Shaping a minibinder against a bacterial 3-oxoacyl-ACP reductase

The starting design is a 71-residue minibinder that lies against bacterial 3-oxoacyl-ACP reductase with a helix and three strands.

Target: MTDTDQIAALAKRLAAKRFDLLFVNAGVKNDDRDTTADVSTDEFNRVMVTNALSPMRVIESLKNLVQPTGTIAVMSSGQGSIANNDNGNYDVYRGSKAALNMFMRSFAARHRDDGRCLLIMAPGWVRTDMGGPQAHLTIEESIPNLVKTVSAQAGKAGLQYLDYLGRTVPW

Starting binder: EEEEFEEEDYGDDYDENDKTLSAQIYRELKKELKKEIKTNPKLKSIPNIHIVPKDGLIGSFTVTRKKKKKQ

Folding the sequences together gives this model.
Amino acid sequence: MTDTDQIAALAKRLAAKRFDLLFVNAGVKNDDRDTTADVSTDEFNRVMVTNALSPMRVIESLKNLVQPTGTIAVMSSGQGSIANNDNGNYDVYRGSKAALNMFMRSFAARHRDDGRCLLIMAPGWVRTDMGGPQAHLTIEESIPNLVKTVSAQAGKAGLQYLDYLGRTVPW
Amino acid sequence: EEEEFEEEDYGDDYDENDKTLSAQIYRELKKELKKEIKTNPKLKSIPNIHIVPKDGLIGSFTVTRKKKKKQ
Repeated sequence: MTDTDQIAALAKRLAAKRFDLLFVNAGVKNDDRDTTADVSTDEFNRVMVTNALSPMRVIESLKNLVQPTGTIAVMSSGQGSIANNDNGNYDVYRGSKAALNMFMRSFAARHRDDGRCLLIMAPGWVRTDMGGPQAHLTIEESIPNLVKTVSAQAGKAGLQYLDYLGRTVPW
Repeated sequence: EEEEFEEEDYGDDYDENDKTLSAQIYRELKKELKKEIKTNPKLKSIPNIHIVPKDGLIGSFTVTRKKKKKQ
């Protein structure tokens, strides 16, 4: 079953429901050491499709189930900020999240007469499967705050790029 | 006075023993979103859509506030 088939089946199963919040979370990281010089075309496509295209397909398929004053939020990353990219690591991952951010910006422009709250969320630093106490603490600190931040934006029409504490992330 | 909530899961969940970062984030999101809808009266349902890069289905769930009993 393809990505588009799975999303269509989900939309059909949800068709009788209406939402105050649609929260789309997607993310895979390729090898941390893969640069644009080293990444295979297949891995590049997999990361871009999973992190950028597929979340937008979900949003496009489900948007009419979200109440007119509801919220559509997508999990992105602070690493998707072009302005804040001083380190240059995680080439494909950073690129995929920047692409997601641009796709959300294009979506917001196509729907500017819509009263929905649109959120691009940066959850903070969450590094590795086997990360130290800082990485583990970041998940348990990040997600509760991120959910509260998302809820706090309800009713604010327009697109925002926010971290888990509600601070504006530079594009 | 007390509100009832209907929870429904759609698609595949992560294996309970999966310790990857993606699984940890999904579980924490699911927990906190369910908690938020139950404590915030402005929210009626929240799907959490988690897209997996494999052939598995996007994991999702809803929590829906049921209407109060007629008086």

The binder's second strand pairs with the target strand carrying Phe23 and Asn25. Its helix rests along target Ile139, Ile143 and Val147, while its other strands approach the target helix running from Gln6 to Leu14. All structures and outcomes here are computer predictions, and none has been tested experimentally.

Each round mutates the template, the best binder so far, and is judged against it.

Q: What does L21F/E28L do in the binder's helix?

A: Predicted binding is about the same, so the template stands. Phe21 extends the old leucine's contact with target Ile139 to Val126 and Thr128. Leu28 stays against target Ile139 and Ile143 and removes a negative charge near Glu140, yet the pair brings no net gain.

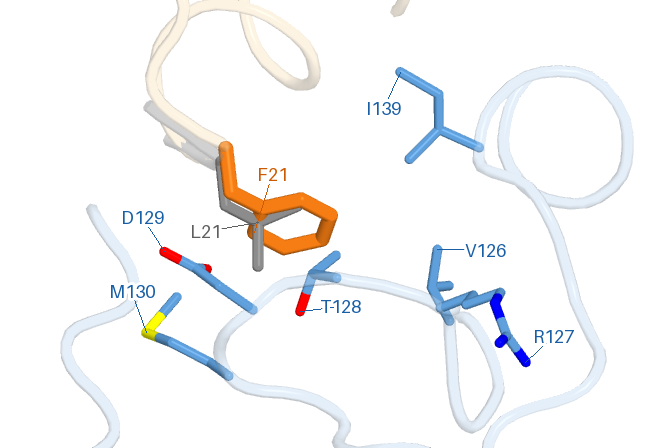
L21F near target Val126, Thr128 and Ile139, with the old side chain gray, the new one orange and target residues blue. Each close-up shows one of several predicted models, with close polar atoms joined by dashes; the discussion ignores those that don't recur across predictions.

Q: How does L57K, in the third strand, fare?

A: Predicted binding is stronger, and this becomes the template. Leucine and lysine both only graze target Gln6, so local contacts do not explain the gain. Elsewhere, binder Ser45 adds a hydrogen bond to target Asp20, and binder Ile49 reaches target Leu22.

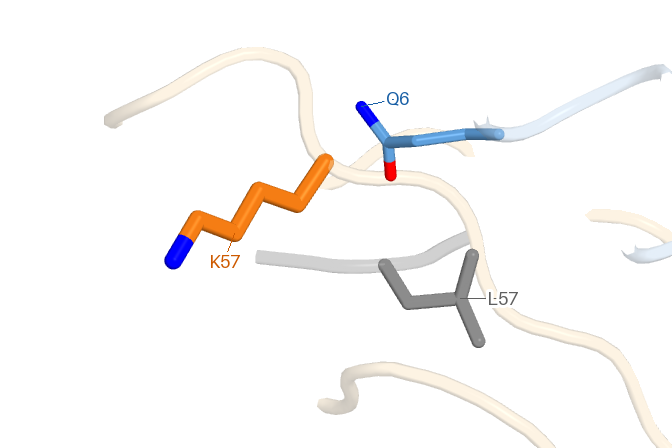
L57K beside target Gln6.

Q: What follows from E32L/L43H, in the helix and the loop after it?

A: The pair makes predicted binding weaker and is dropped. Glu32 lies across target Ile143, Pro144 and Val147, whereas the shorter leucine misses Val147. Position 43 hardly meets the target with either residue. Lost reach may matter, but neither mutation is tested alone.

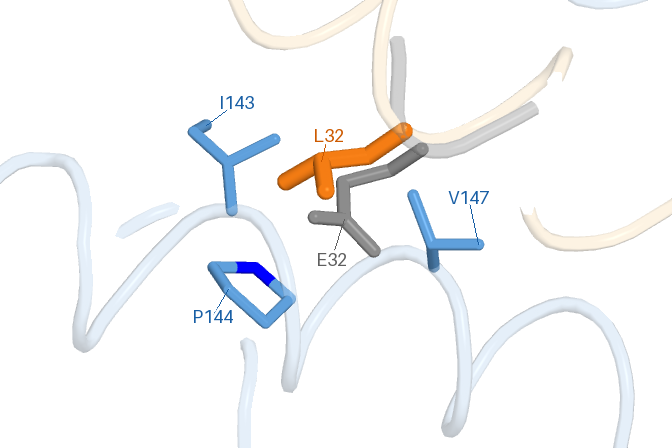
E32L with target Ile143, Pro144 and Val147.

Q: And E36Q/K42H, in the same region?

A: Predicted binding is much weaker, and the template stays. Gln36 still touches target Val147 but loses the glutamate's hydrogen bond to Ser151. Position 42 only skims target Asp20 before and after. The missing carboxylate, a strong hydrogen-bond acceptor, is a plausible cause, though His42 may contribute.

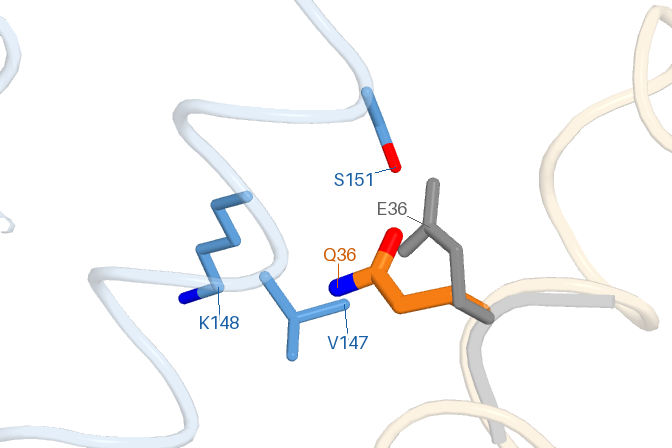
E36Q with target Val147, Lys148 and Ser151.

Q: What happens with E28Q/P47L, in the helix and second strand?

A: Much stronger predicted binding makes this the template. Gln28 keeps its contacts with target Ile139 and Ile143 without a like charge beside Glu140. Leu47 adds target Leu14 to the proline's contacts with Phe19 and Leu22, and gains a backbone hydrogen bond to target Leu21. Proline lacks a backbone NH, so replacing it plausibly improves strand pairing, although the two mutations share the credit.

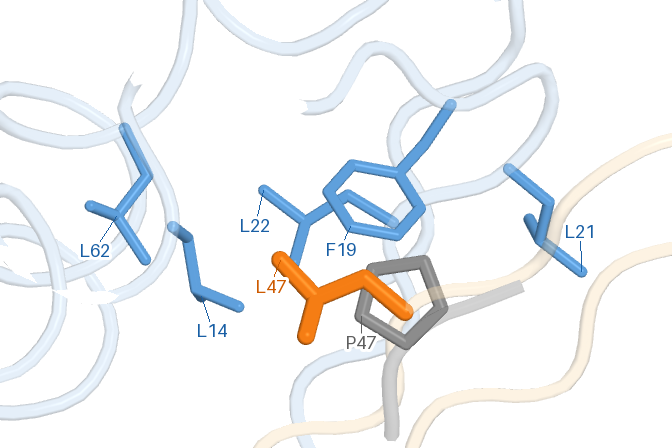
P47L among target Leu14, Phe19, Leu21 and Leu22.

Q: What does L21E do in the helix?

A: It leaves predicted binding essentially unchanged and is not kept. The leucine leans on target Ile139, while the glutamate only brushes Ile139 and Lys29. That hydrophobic contact appears dispensable.

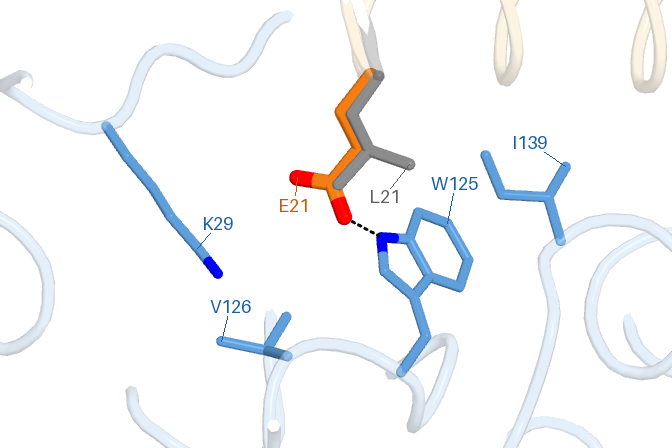
L21E near target Lys29 and Ile139.

Q: What about L21E/N48L, which also alters the second strand?

A: Predicted binding holds level, and so does the template. Glu21 now trades target Ile139 for a salt bridge with Lys29 and contact with Thr128. Leu48 settles against target Phe23, which the asparagine scarcely reaches. These new contacts yield no net benefit.

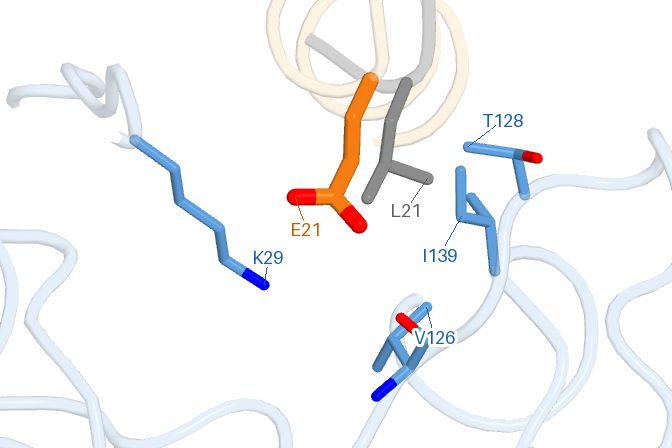
L21E with target Lys29, Thr128 and Ile139.

Q: How does L29M/I51T, in the helix and second strand, compare?

A: Predicted binding is weaker, so both are discarded. Met29 keeps target Phe23 and Ile143 but exchanges Asn25 for Val147. Thr51 preserves the backbone bond to target Asn25 while losing the isoleucine's contacts with Ala26, Ser54 and Pro55. The smaller, more polar threonine may underfill that site, though its effect is not isolated.

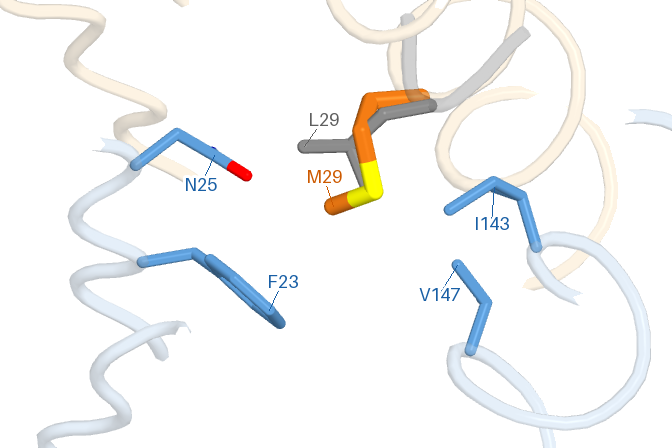
L29M with target Phe23, Asn25, Ile143 and Val147.

Q: What comes of L29D/E36K, both in the helix?

A: Predicted binding is far weaker, and the template is retained. The binder has no reliable modelled placement, so new contacts cannot be read. Aspartate would bring charge between hydrophobic target Phe23 and Ile143, and lysine reverses the charge of the residue that bonds to target Ser151. Either could be responsible.

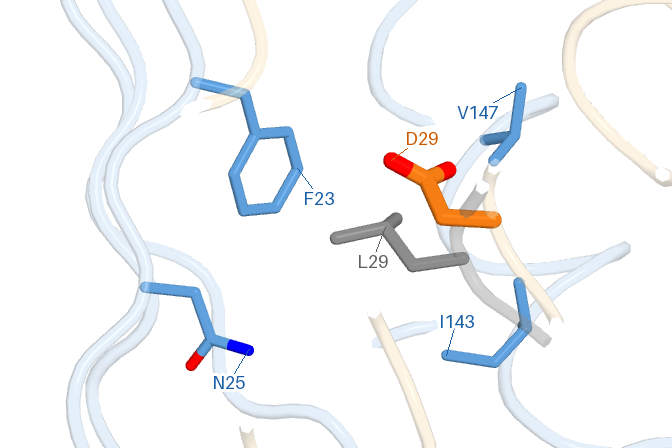
L29D with target Phe23, Asn25, Ile143 and Val147.

Q: What does E36D/L47N do across the helix and second strand?

A: Little changes in predicted binding, and neither is adopted. Asp36 keeps target Val147 and the hydrogen bond to Ser151, consistent with a preference for an acid here. Asn47 loses target Leu14 but retains the backbone bonds to target Leu21 and Phe23.

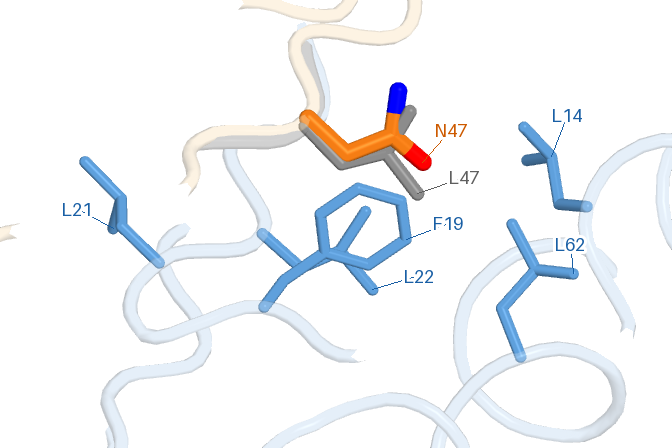
L47N among target Leu14, Phe19, Leu21 and Leu22.

Q: And L47W/K57R, in the second and third strands?

A: Predicted binding is similar, leaving the template in place. Trp47 keeps the leucine's contacts and reaches on to target Leu62 and Leu65, while Arg57, like lysine, just grazes target Gln6. The extra bulk fits without evident reward.

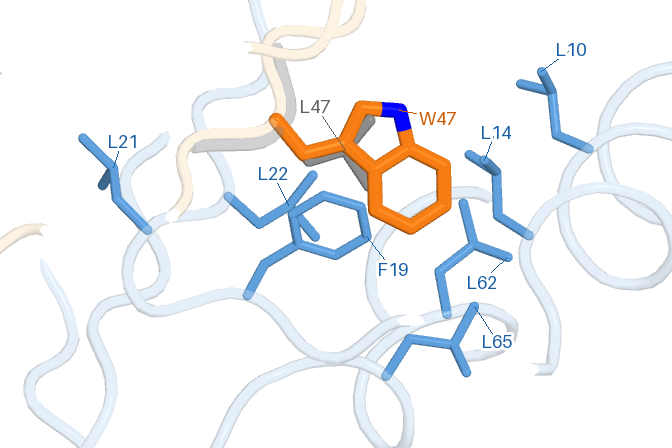
L47W with target Leu14, Phe19, Leu22, Leu62 and Leu65.

Q: How does N48W/G56R, in those same strands, turn out?

A: There is no real shift in predicted binding, so it is set aside. Both original residues make little contact. Trp48 covers target Phe23 and hydrogen-bonds to Asn25, and Arg56 reaches target Val49 and Thr50. Binder Asn40 and Lys42 meanwhile lose bonds to target Ser151 and Ala154, perhaps offsetting these additions.

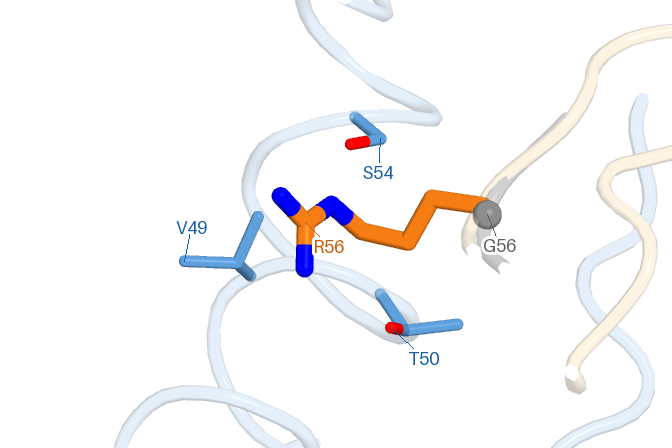
G56R near target Val49, Thr50 and Ser54.

Q: What results from N48L/S60Y, again in the second and third strands?

A: Predicted binding is stronger, and both join the template. Leu48 rests on target Phe23. Where serine hardly touches target Leu10, Tyr60 spans Leu10 and Leu14 and hydrogen-bonds to Arg13, a mixed surface suited to a ring with a hydroxyl. Since N48L brings no gain alongside L21E, tyrosine is the likelier contributor.

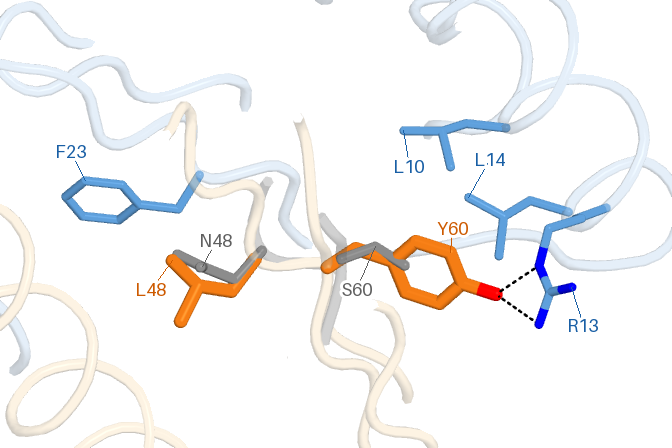
S60Y and N48L with target Leu10, Arg13, Leu14 and Phe23.

Q: What does L47A do in the second strand?

A: Predicted binding stays about level, and leucine remains. Alanine gives up target Leu14 and Leu22 but keeps Phe19 and the backbone pairing, while binder Ile49 picks up Leu22. With alanine, asparagine and tryptophan all tolerated, the backbone seems to matter more here than the side chain.

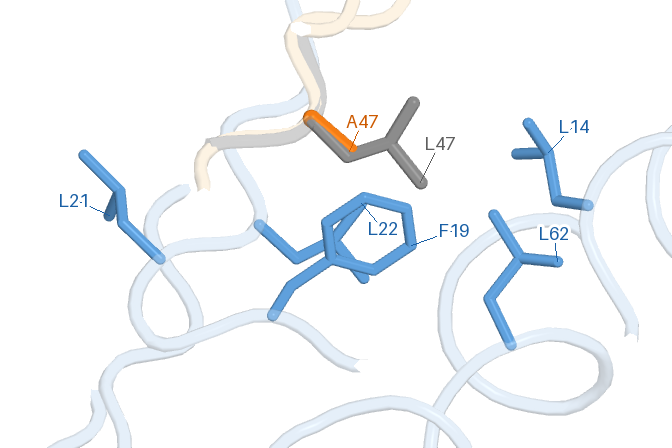
L47A among target Leu14, Phe19, Leu21 and Leu22.

Q: How about L29I in the helix?

A: The swap makes no clear difference to predicted binding and is not carried forward. Isoleucine loses target Met75 but keeps Phe23, Asn25 and Ile143, suggesting that a similarly sized hydrophobic residue suffices.

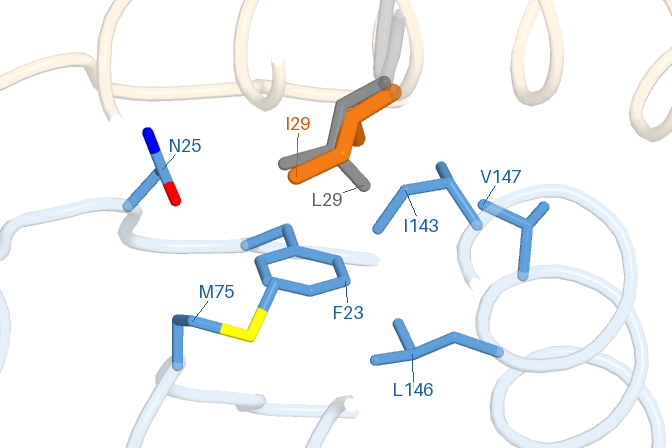
L29I with target Phe23, Asn25, Met75 and Ile143.

Q: What follows from E8Y/K44Y, in the first strand and the loop before the second?

A: Weaker predicted binding leaves the template as it is. Glu8 forms salt bridges with target Arg13 and Lys17, whereas Tyr8 finds no lasting partner. Tyr44 keeps the lysine's backbone bond to target Asp20. Lost charge pairing is the more apparent cause, though it is not isolated.

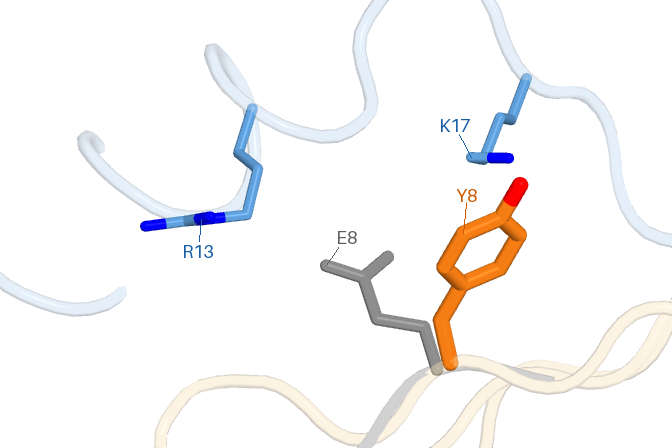
E8Y near target Arg13 and Lys17.

Q: What does Y10D/S45I do in the first and second strands?

A: Predicted binding is weaker, and the pair is dropped. Asp10 forms a salt bridge with target Arg13, but loses the tyrosine's contact with Leu10, and binder Glu8 loses its own bridge to Arg13. Ile45 lacks the serine's hydrogen bonds to the backbone of target Arg18 and Leu21. Either site could account for the decline.

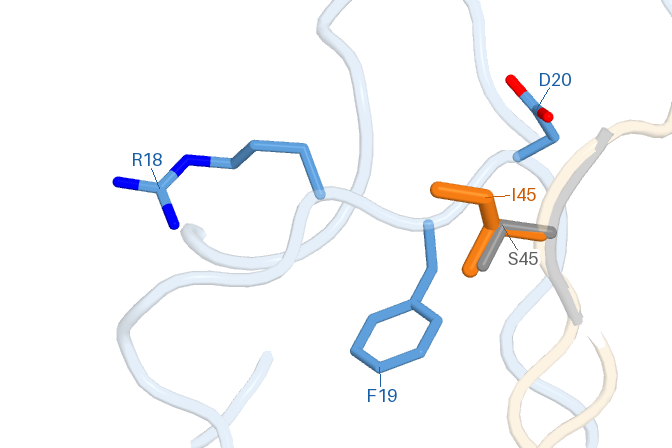
S45I with target Arg18, Phe19 and Asp20.

Q: How does S45V/I58N, in the second and third strands, fare?

A: Predicted binding comes out weaker, so the template holds. Val45 keeps the backbone pairing but has no hydroxyl to bond with target Arg18. Asn58 hydrogen-bonds to target Gln6 while giving up the isoleucine's hydrophobic contacts with Ile7 and Leu10. Both serine replacements lose the Arg18 bond, which suggests it matters, but each comes with another mutation.

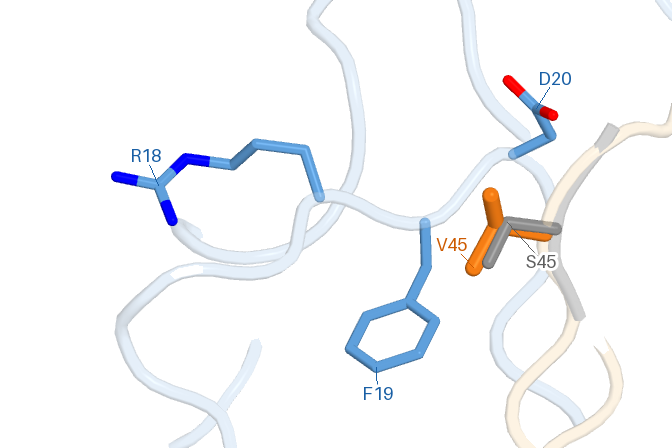
S45V with target Arg18, Phe19 and Asp20.

The best design carries E28Q/P47L/N48L/L57K/S60Y. Its predicted binding is much stronger than the starting design's, and its interface is modelled with confidence.

Final binder: EEEEFEEEDYGDDYDENDKTLSAQIYRQLKKELKKEIKTNPKLKSILLIHIVPKDGKIGYFTVTRKKKKKQ

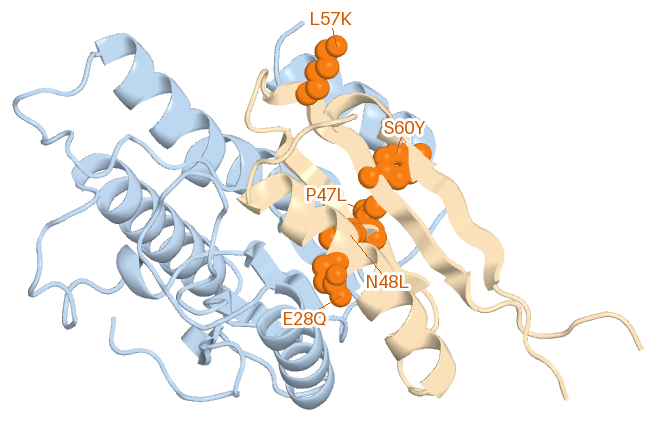
The whole final complex, with the target pale blue, the binder pale orange and side chains that differ from the start as orange spheres.

The predictions favor a binder strand, spanning positions 45 to 51, that pairs with the target backbone from Asp20 to Asn25. Position 47 accepts varied side chains but seems best without proline. Serine at 45 supplies a hydroxyl for target Arg18, and isoleucine at 51 fills the space by target Ser54 and Pro55.

Along the binder's helix, they favor leucine or isoleucine at 29 against target Phe23 and Ile143, glutamine at 28, glutamate at 32, and an acid at 36 facing target Ser151. Position 21 is permissive. On the other strands, they favor Glu8 opposite target Arg13 and Lys17, with Tyr10, Ile58 and Tyr60 around target Leu10. Lysine at 57 is preferred to leucine, for unclear reasons.

Most of these preferences rest on paired mutations. With that caution, the predictions argue against charge at 29, losing the acid at 8 or 36, hydrophobic replacements at 45, and small polar residues at 51 or 58. Added bulk alone does not reliably make predicted binding stronger.